Mutations at the interface of a minibinder for a bacterial dienelactone hydrolase family protein

The target is a dienelactone hydrolase family protein from bacteria.

Target sequence: MKKEIVIQYNDIGLRGHINFDDDSRCWIIFAHGSGSSRLSSRNNWVADRLNEMGFATILFDLLTEDEDLNYKNRFDISLLAERLLIATNWLMKSEYYRGQPLAYFGASTGAGAALTAAAHHSPFVPLFTVISRGGRPDLAGINDLKNVKVPVLLIVGDKDHQVIDLNQLAMNNLADAKLVLIPGATHLFEEPGTLDEVVKVIGEWLETKLPARSSDGLFI

Starting binder, a 92-residue minibinder: MEEELKAMLTLVYKGKKKVKKFNKKQRDELTLAFNSLEEMLEERFDRADEGESPEEIVREVLKEHKKMIKDMDETSRNFILNFYKKMLKELQ

A model of the two together, with the target as the first chain:
Amino acid sequence: MKKEIVIQYNDIGLRGHINFDDDSRCWIIFAHGSGSSRLSSRNNWVADRLNEMGFATILFDLLTEDEDLNYKNRFDISLLAERLLIATNWLMKSEYYRGQPLAYFGASTGAGAALTAAAHHSPFVPLFTVISRGGRPDLAGINDLKNVKVPVLLIVGDKDHQVIDLNQLAMNNLADAKLVLIPGATHLFEEPGTLDEVVKVIGEWLETKLPARSSDGLFI
Amino acid sequence: MEEELKAMLTLVYKGKKKVKKFNKKQRDELTLAFNSLEEMLEERFDRADEGESPEEIVREVLKEHKKMIKDMDETSRNFILNFYKKMLKELQ
């Protein structure tokens, strides 16, 4: 089921869309990169492939249109993480949520926001992993990285040399992280077959990290 | 339109390879700036209307990106601004 949504928080409405089924195995909440939005063609393509694998998705704007005009907001990792936590709480209180495990997917600067959110979420949030695509986990503070309690998948193009170094540095502060390099990929994964490989890696990771279900469908 | 985006992304990739000559703080900021430029280019080209030229799209993106780099140190900022000239020349 596909649905347009507005995540309302005080006077702020953040536009988004969800795609889910009653049998969805987890929810994946996307944090887009700087200069991007809920409409990112690459994030939506990835989301569609993950939906086909039985995973529900939310893509939403981290900033309002007015907020996005101020470029400082695009790099304010604390603000973006707060927005991801607001979206998480919105989902868990919604009619669409059935108690499934939650994952974050962060692209570029959105990965810094996702890791910061993972360090600060309430204990009632069943977050089980954070996934980073071409991400900047280094934009999360060292103390926040050390407080991430879940496995982290870092996916970087093997031609994205500076970003590889930054991800390796961030890994030094993550308790449980895996770096996967995608052959032939640059920062945007536009090269033929590279985004397909990203989806394959994410799918295999989610299969490995998903919590076991109880006989009554509750996640443990 | 796809060919012109690829040409722009190729130039940005070449610029990113040259950041190694800068100090660590400058390299990190330059990498962030170039990655943001790539994302802004792709997003703007993806929503391009029929009748928009690639040059108009790139000029719009560079105008906005220039605001983003305003507070960078002068050496790093000038490096990016010189790269804008290369991008616009490629479209002529």

The structures described here, and every judgment of better or worse binding, were computed from models; none of it has been tested in the laboratory.

The first candidate carried E39H. It was a far poorer predicted binder than the starting design, which therefore stayed the best design so far. E39 sits in the binder's second helix, where its side chain hydrogen-bonded to the target's S108 and H187, both in loops. With histidine there, the modelling gave no pose that could be trusted, so the new contacts are unknown. The likely problem is that histidine gives up glutamate's full negative charge beside the target's own histidine.

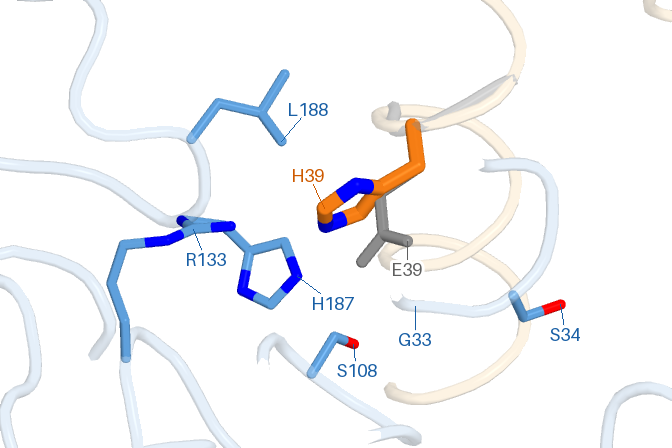
Close-up of E39H laid onto the earlier design's pose, with the old side chain in gray, the new one in orange and target residues, including S108 and H187, in blue. These views use one predicted model apiece and draw its polar contacts as dashes; the discussion ignores those that don't recur across predictions.

The second candidate changed the same residue, this time to glutamine: E39Q. The calculation strongly disfavored it, and the starting design was kept. Glutamine is nearly the same size and shape as glutamate and can still hydrogen-bond, but it is neutral. No reliable pose emerged to show whether the bonds to the target's S108 and H187 survived. Because so little else differs between the two side chains, the result suggests that the negative charge itself matters here.

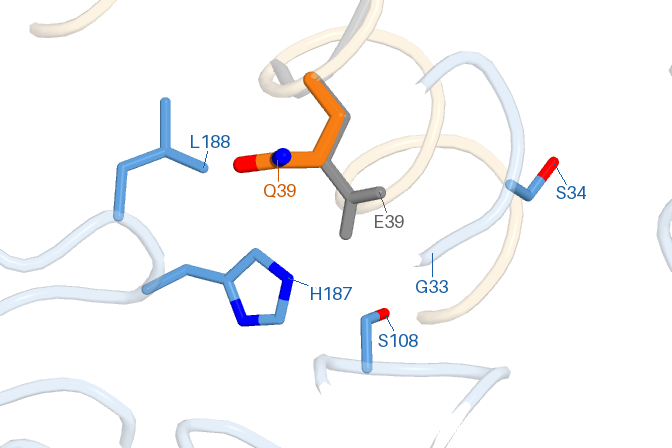
Close-up of E39Q laid onto the earlier design's pose, near the target's S108, H187 and L188.

Next came a pair of mutations, E39M with E43D. The modelled interface deteriorated severely, and neither mutation was carried forward. E39 had its polar contacts with the target's S108 and H187, which methionine's uncharged, oily side chain cannot reproduce. E43, one turn further along the same helix, made only light contact with the target loop around G35 to L39 and with S40; aspartate keeps the charge there but is shorter. The pose was again unreliable, and the pair cannot be separated, though the loss of charge at E39 is a plausible contributor given the two candidates before it.

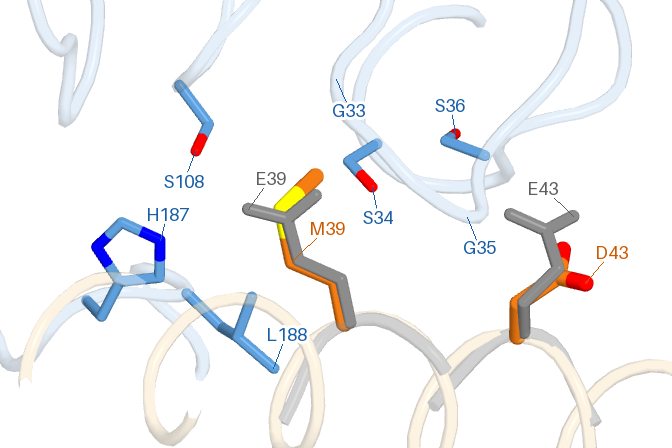
Close-up of E39M and E43D laid onto the earlier design's pose, near the target's S36, S108 and H187.

Another pair followed: K16D and E64Q. This candidate was a far poorer predicted binder, so the starting design remained the reference. K16, in the first helix, formed a salt bridge with the target's D160, while E64, in the third helix, hydrogen-bonded to the target's Y71. K16D replaces an attraction with two negative charges facing each other, which probably hurt. E64Q is a milder change, since glutamine can still hydrogen-bond. With no dependable pose and no separate test, the share of each mutation stays open.

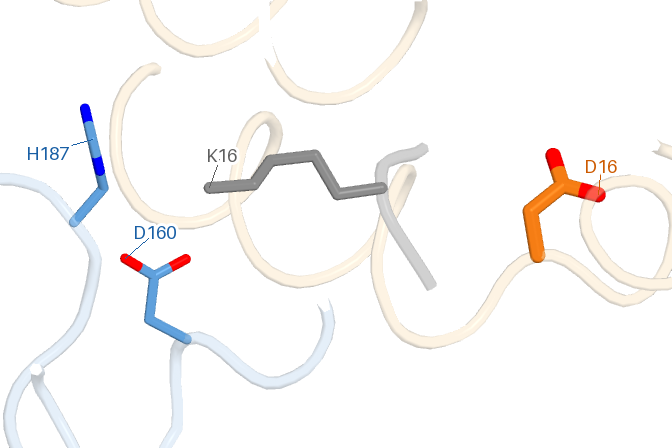
Close-up of K16D laid onto the earlier design's pose, near the target's D160 and H187.

V19A was then tried alone. The calculation disfavored it by a large margin, and V19 was retained. This residue lies in the loop after the first helix and only grazed the target's Q162. Alanine is smaller and would offer less surface to that glutamine, but so slight a contact does not obviously account for so large a drop. The model gave no trustworthy pose that might have explained it.

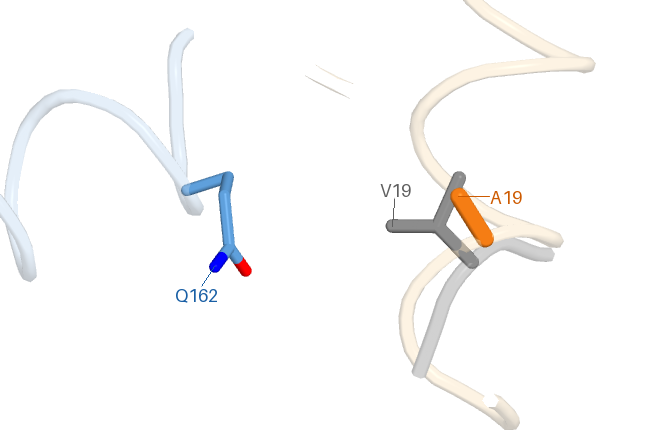
Close-up of V19A laid onto the earlier design's pose, near the target's Q162.

The next candidate had the mutation N35Q. It was a better predicted binder, and it became the best design so far, with Q35 carried forward. In the second helix, N35 had packed against the target's H187 without a hydrogen bond. Q35 still packed there, and also hydrogen-bonded to H187 and both packed against and hydrogen-bonded to the target's R136. Glutamine has the same amide group as asparagine on a longer side chain, and that extra reach probably let it engage both residues.

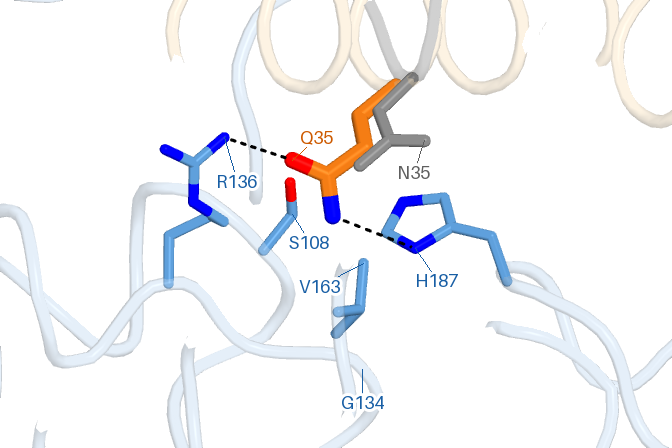
Close-up of N35Q, near the target's R136, V163 and H187.

On top of Q35, a candidate combined K17E with E43Q. The modelled interface deteriorated greatly, and both changes were dropped. K17, in the first helix, had no steady contact with the target. E43 was better engaged than in the starting design: it packed against the target's S36 and hydrogen-bonded to S37. Glutamine could in principle still hydrogen-bond to a serine, but it lacks the charge of glutamate. The pose was too uncertain to show what became of either residue, and this result alone does not say which mutation was responsible.

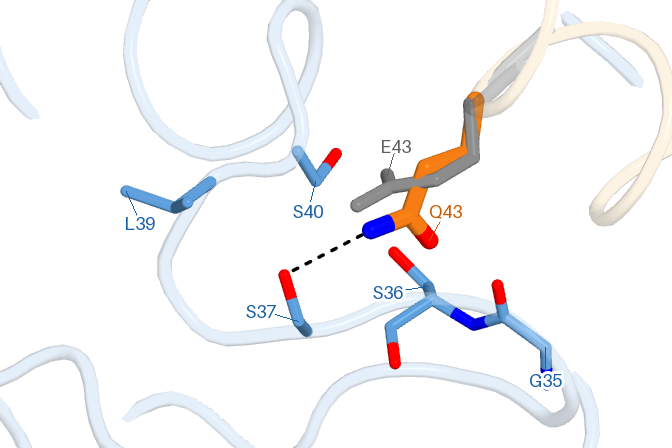
Close-up of E43Q, near the target's S36, S37 and S40.

E38D and D71L were introduced together in the following candidate. It was predicted to bind far less well, and the design with Q35 stood. E38, in the second helix, packed against the target's H187 and L188; aspartate is shorter and would be expected to cover them less. D71, in a loop of the binder, formed a salt bridge with the target's K72, which leucine cannot do. Either loss could have contributed, and no confident pose was available to weigh them.

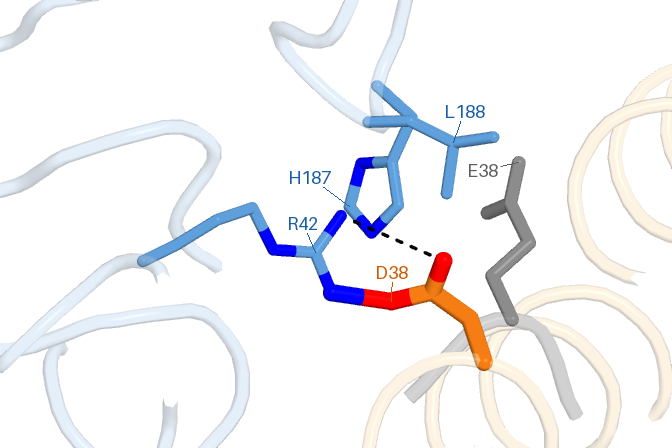
Close-up of E38D, near the target's R42, H187 and L188.

K17E was then tested without a partner. This time the calculation favored the candidate, and E17 joined Q35 in the best design so far. The lysine had been idle at the interface, whereas the glutamate hydrogen-bonded to the target's H161, at the start of a target helix. E39 also came to pack against the target's G35. A new polar partner where there had been none is a reasonable explanation for the gain. The result also shifts suspicion for the earlier failed pair toward E43Q, or toward the combination.

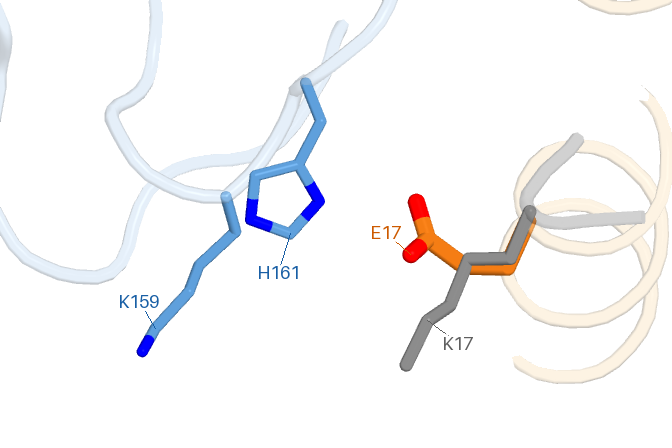
Close-up of K17E, near the target's K159 and H161.

The two favored positions were next changed together, as E17M and Q35R. The result was a much poorer predicted binder, and E17 and Q35 were both kept. Methionine cannot form the hydrogen bond that E17 made to the target's H161. Arginine at position 35 brings a positive charge toward the target's R136, where Q35 had offered a neutral partner, and this repulsion may be part of the trouble. The pose could not be relied on, and the two effects were not separated.

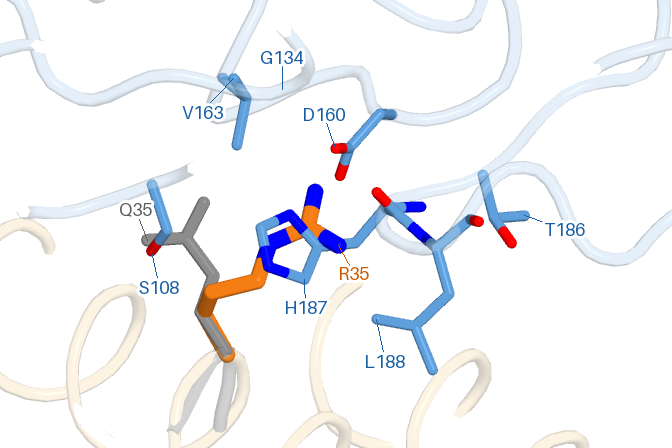
Close-up of Q35R laid onto the earlier design's pose, near the target's S108, D160 and H187.

N82S was a mutation in the fourth helix, away from the target. The calculation nevertheless disfavored it heavily, and N82 was retained. Neither asparagine nor serine made a steady contact with the target. The differences lay elsewhere: L9 no longer packed against the target's E190, L32 no longer packed against L139, and the backbone of D28 lost its hydrogen bond to R136, while E42 came near the like-charged E190. Some contacts were gained as well, including E39 against H187. Nothing at position 82 itself explains the result.

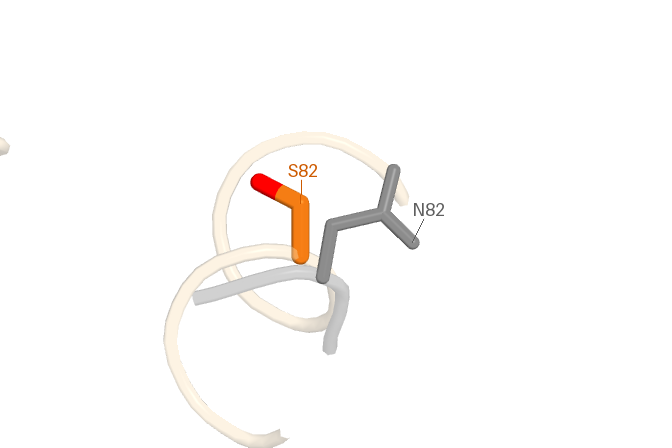
Close-up of N82S, with no target residue near enough to be drawn.

D46K, near the end of the second helix, came next. It was a far poorer predicted binder, so D46 stayed. The aspartate had hydrogen-bonded to the target's S41, and the lysine still did. But the lysine also placed its positive charge close to the target's R42, a likely source of repulsion. Further along the interface, E39 lost its hydrogen bond to H187 and its packing against G35, and L9 lost its packing against E190. Keeping one hydrogen bond was evidently not enough in this model.

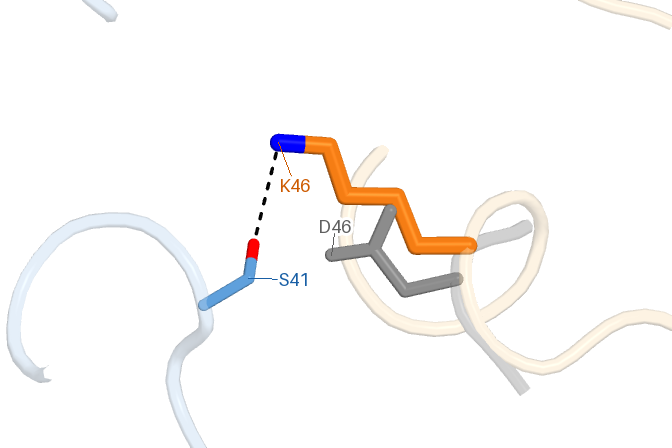
Close-up of D46K, near the target's S41.

A candidate with K18N and E42D followed. The modelled interface improved, and both mutations were carried forward alongside Q35 and E17. K18, in the first helix, had no steady contact with the target, and neither did N18. D42, in the second helix, kept everything E42 had done: the salt bridge with the target's R42 and the packing against R42 and L188. Elsewhere, E17 now packed against H161 and D28 against L166, although D28 also sat near the like-charged D138 and D46 lost its hydrogen bond to S41. The direct contacts do not show which mutation helped.

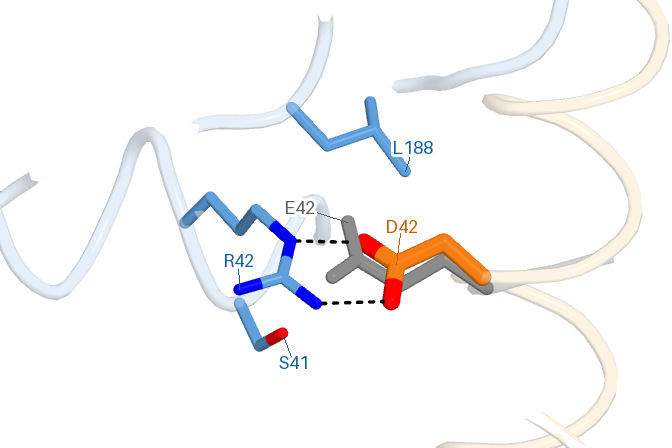
Close-up of E42D, near the target's S41, R42 and L188.

D46 was changed once more, now to leucine: D46L. The calculation again disfavored the change by a wide margin, and the aspartate was kept. In the updated design D46 only brushed the target's S41, while L46 packed against it more firmly. That extra contact did not pay. Leucine offers a serine nothing polar, and, like lysine, it lacks the negative charge that suits a site near the target's R42. E39 shifted too, gaining a salt bridge with R133 but losing its packing against G33 and its hydrogen bond to the backbone of S34.

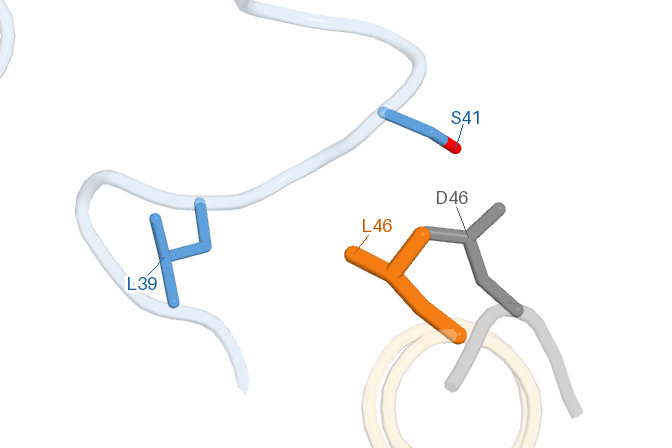
Close-up of D46L, near the target's L39 and S41.

The next candidate joined K16Y to E38D. It was a far poorer predicted binder, and neither mutation was kept. Y16 hydrogen-bonded to the target's D160 and packed against D160 and Q162, so it gained surface but gave up the lysine's salt bridge. D38 still packed against L188 but no longer reached H187, as its shorter side chain would suggest. E17 also lost its contacts with H161. The loss of opposite charges at D160 is a likely cost, but the pair leaves the blame shared.

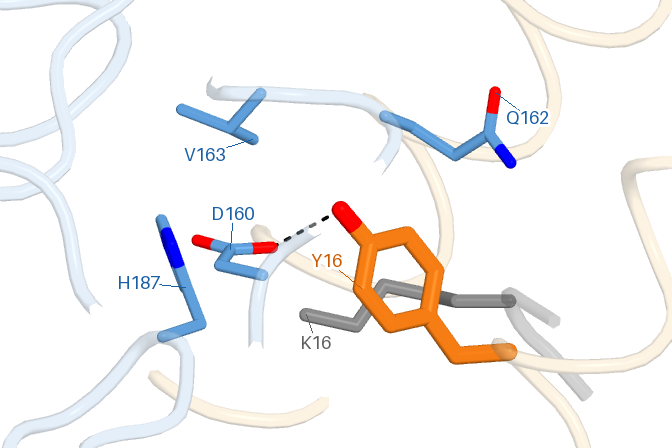
Close-up of K16Y, near the target's D160, Q162 and H187.

Q35S shortened the side chain that had been favored earlier. The modelled interface deteriorated, though less drastically than in most of the failed candidates, and Q35 was retained. Serine still packed against the target's H187, but the hydrogen bonds to H187 and R136 were gone, along with the packing against R136. The simplest reading is that serine is too short to reach them. New contacts made by E39 and E43 did not make up the difference.

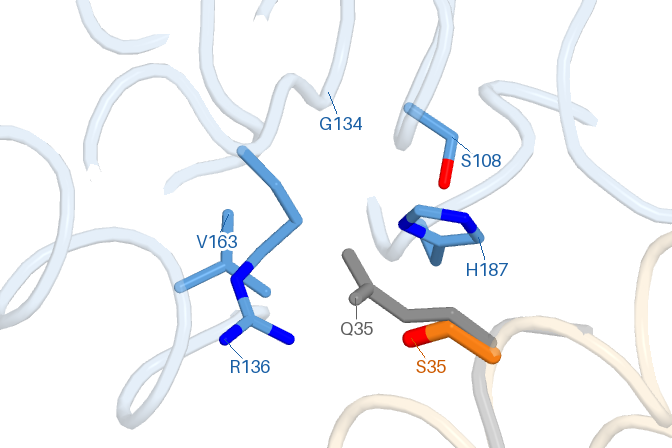
Close-up of Q35S, near the target's R136, V163 and H187.

L32I exchanged one oily side chain for another of the same size. Even so, the calculation disfavored it strongly, and L32 stayed. The leucine, in the second helix, packed against the target's F75, R136 and L139; the isoleucine kept F75 and R136 but lost L139. Its branch lies closer to the backbone, so the difference is probably one of shape rather than greasiness. E17 lost its contacts with H161 as well, which may have added to the decline.

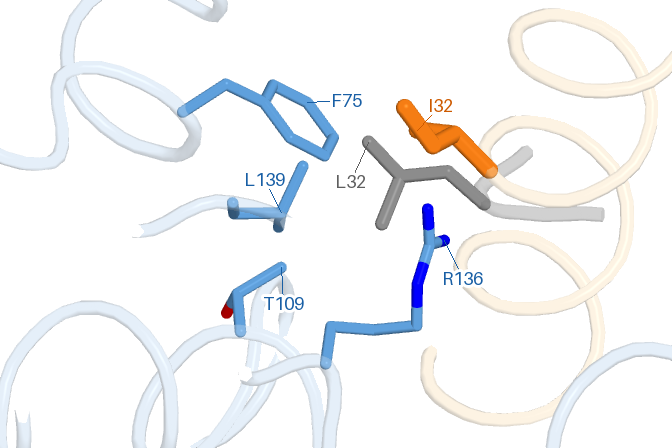
Close-up of L32I, near the target's F75, R136 and L139.

D71N removed the charge from the binder's loop residue. The calculation was indifferent: the candidate ranked about level with the best design so far, and D71 was kept. The aspartate's salt bridge with the target's K72 disappeared, and asparagine made no steady contact in its place. This suggests that the salt bridge contributed little to predicted binding. D28 also moved out of the neighborhood of the like-charged D138, which may have offset part of the loss.

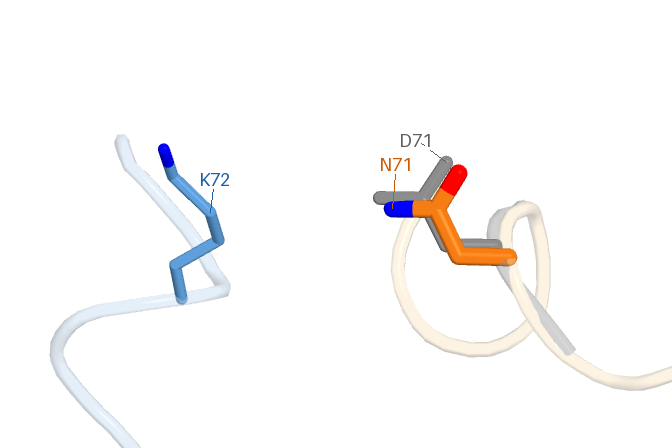
Close-up of D71N, near the target's K72.

The overall best was thus the candidate with K18N and E42D added to N35Q and K17E. It was a far better predicted binder than the starting design, and its modelled pose was a confident one.

Final binder: MEEELKAMLTLVYKGKENVKKFNKKQRDELTLAFQSLEEMLDERFDRADEGESPEEIVREVLKEHKKMIKDMDETSRNFILNFYKKMLKELQ

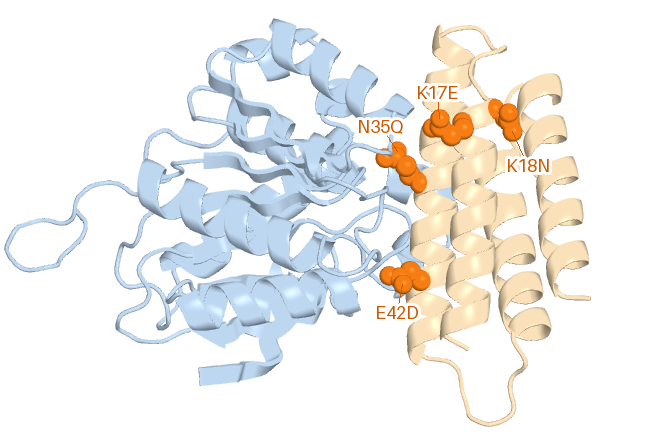
The whole final complex, with the target in pale blue, the binder in pale orange and the side chains that differ from the starting design shown as orange spheres.

Taken together, the predictions favor a binder whose second helix lies along the target's loops around G33 to S37, S108 and H187, with its first helix reaching K159 to Q162. The clearest demand is at position 39, which wants a glutamate: histidine, glutamine and methionine all fared far worse, the last alongside a second mutation. Position 35 wants a neutral, polar side chain long enough to reach both R136 and H187. Glutamine did this, asparagine and serine fell short, and arginine failed in a pair. Position 32 wants leucine, whose shape fits F75, R136 and L139 better than isoleucine.

Charge should complement the target's. Near R42, an acid is favored at position 42, where aspartate kept the salt bridge, and at position 46, where both lysine and leucine were poor. Facing D160, lysine at position 16 looks best, although aspartate and tyrosine were each tried only with a partner mutation. Glutamate at position 17 is a good match for H161. Glutamates at positions 38 and 43 also seem worth keeping, but with less certainty, because their replacements were never tested alone. The salt bridge from D71 to K72 appears dispensable, at least when asparagine takes its place.

The things to avoid are neutralizing E39, setting like charges against R42, R136 or D160, and shortening side chains that reach across to the target. Extra contact is no guarantee of a gain, as D46L showed. Nor is a residue free to change because it touches little: V19A and N82S were both strongly disfavored for reasons the contacts do not reveal.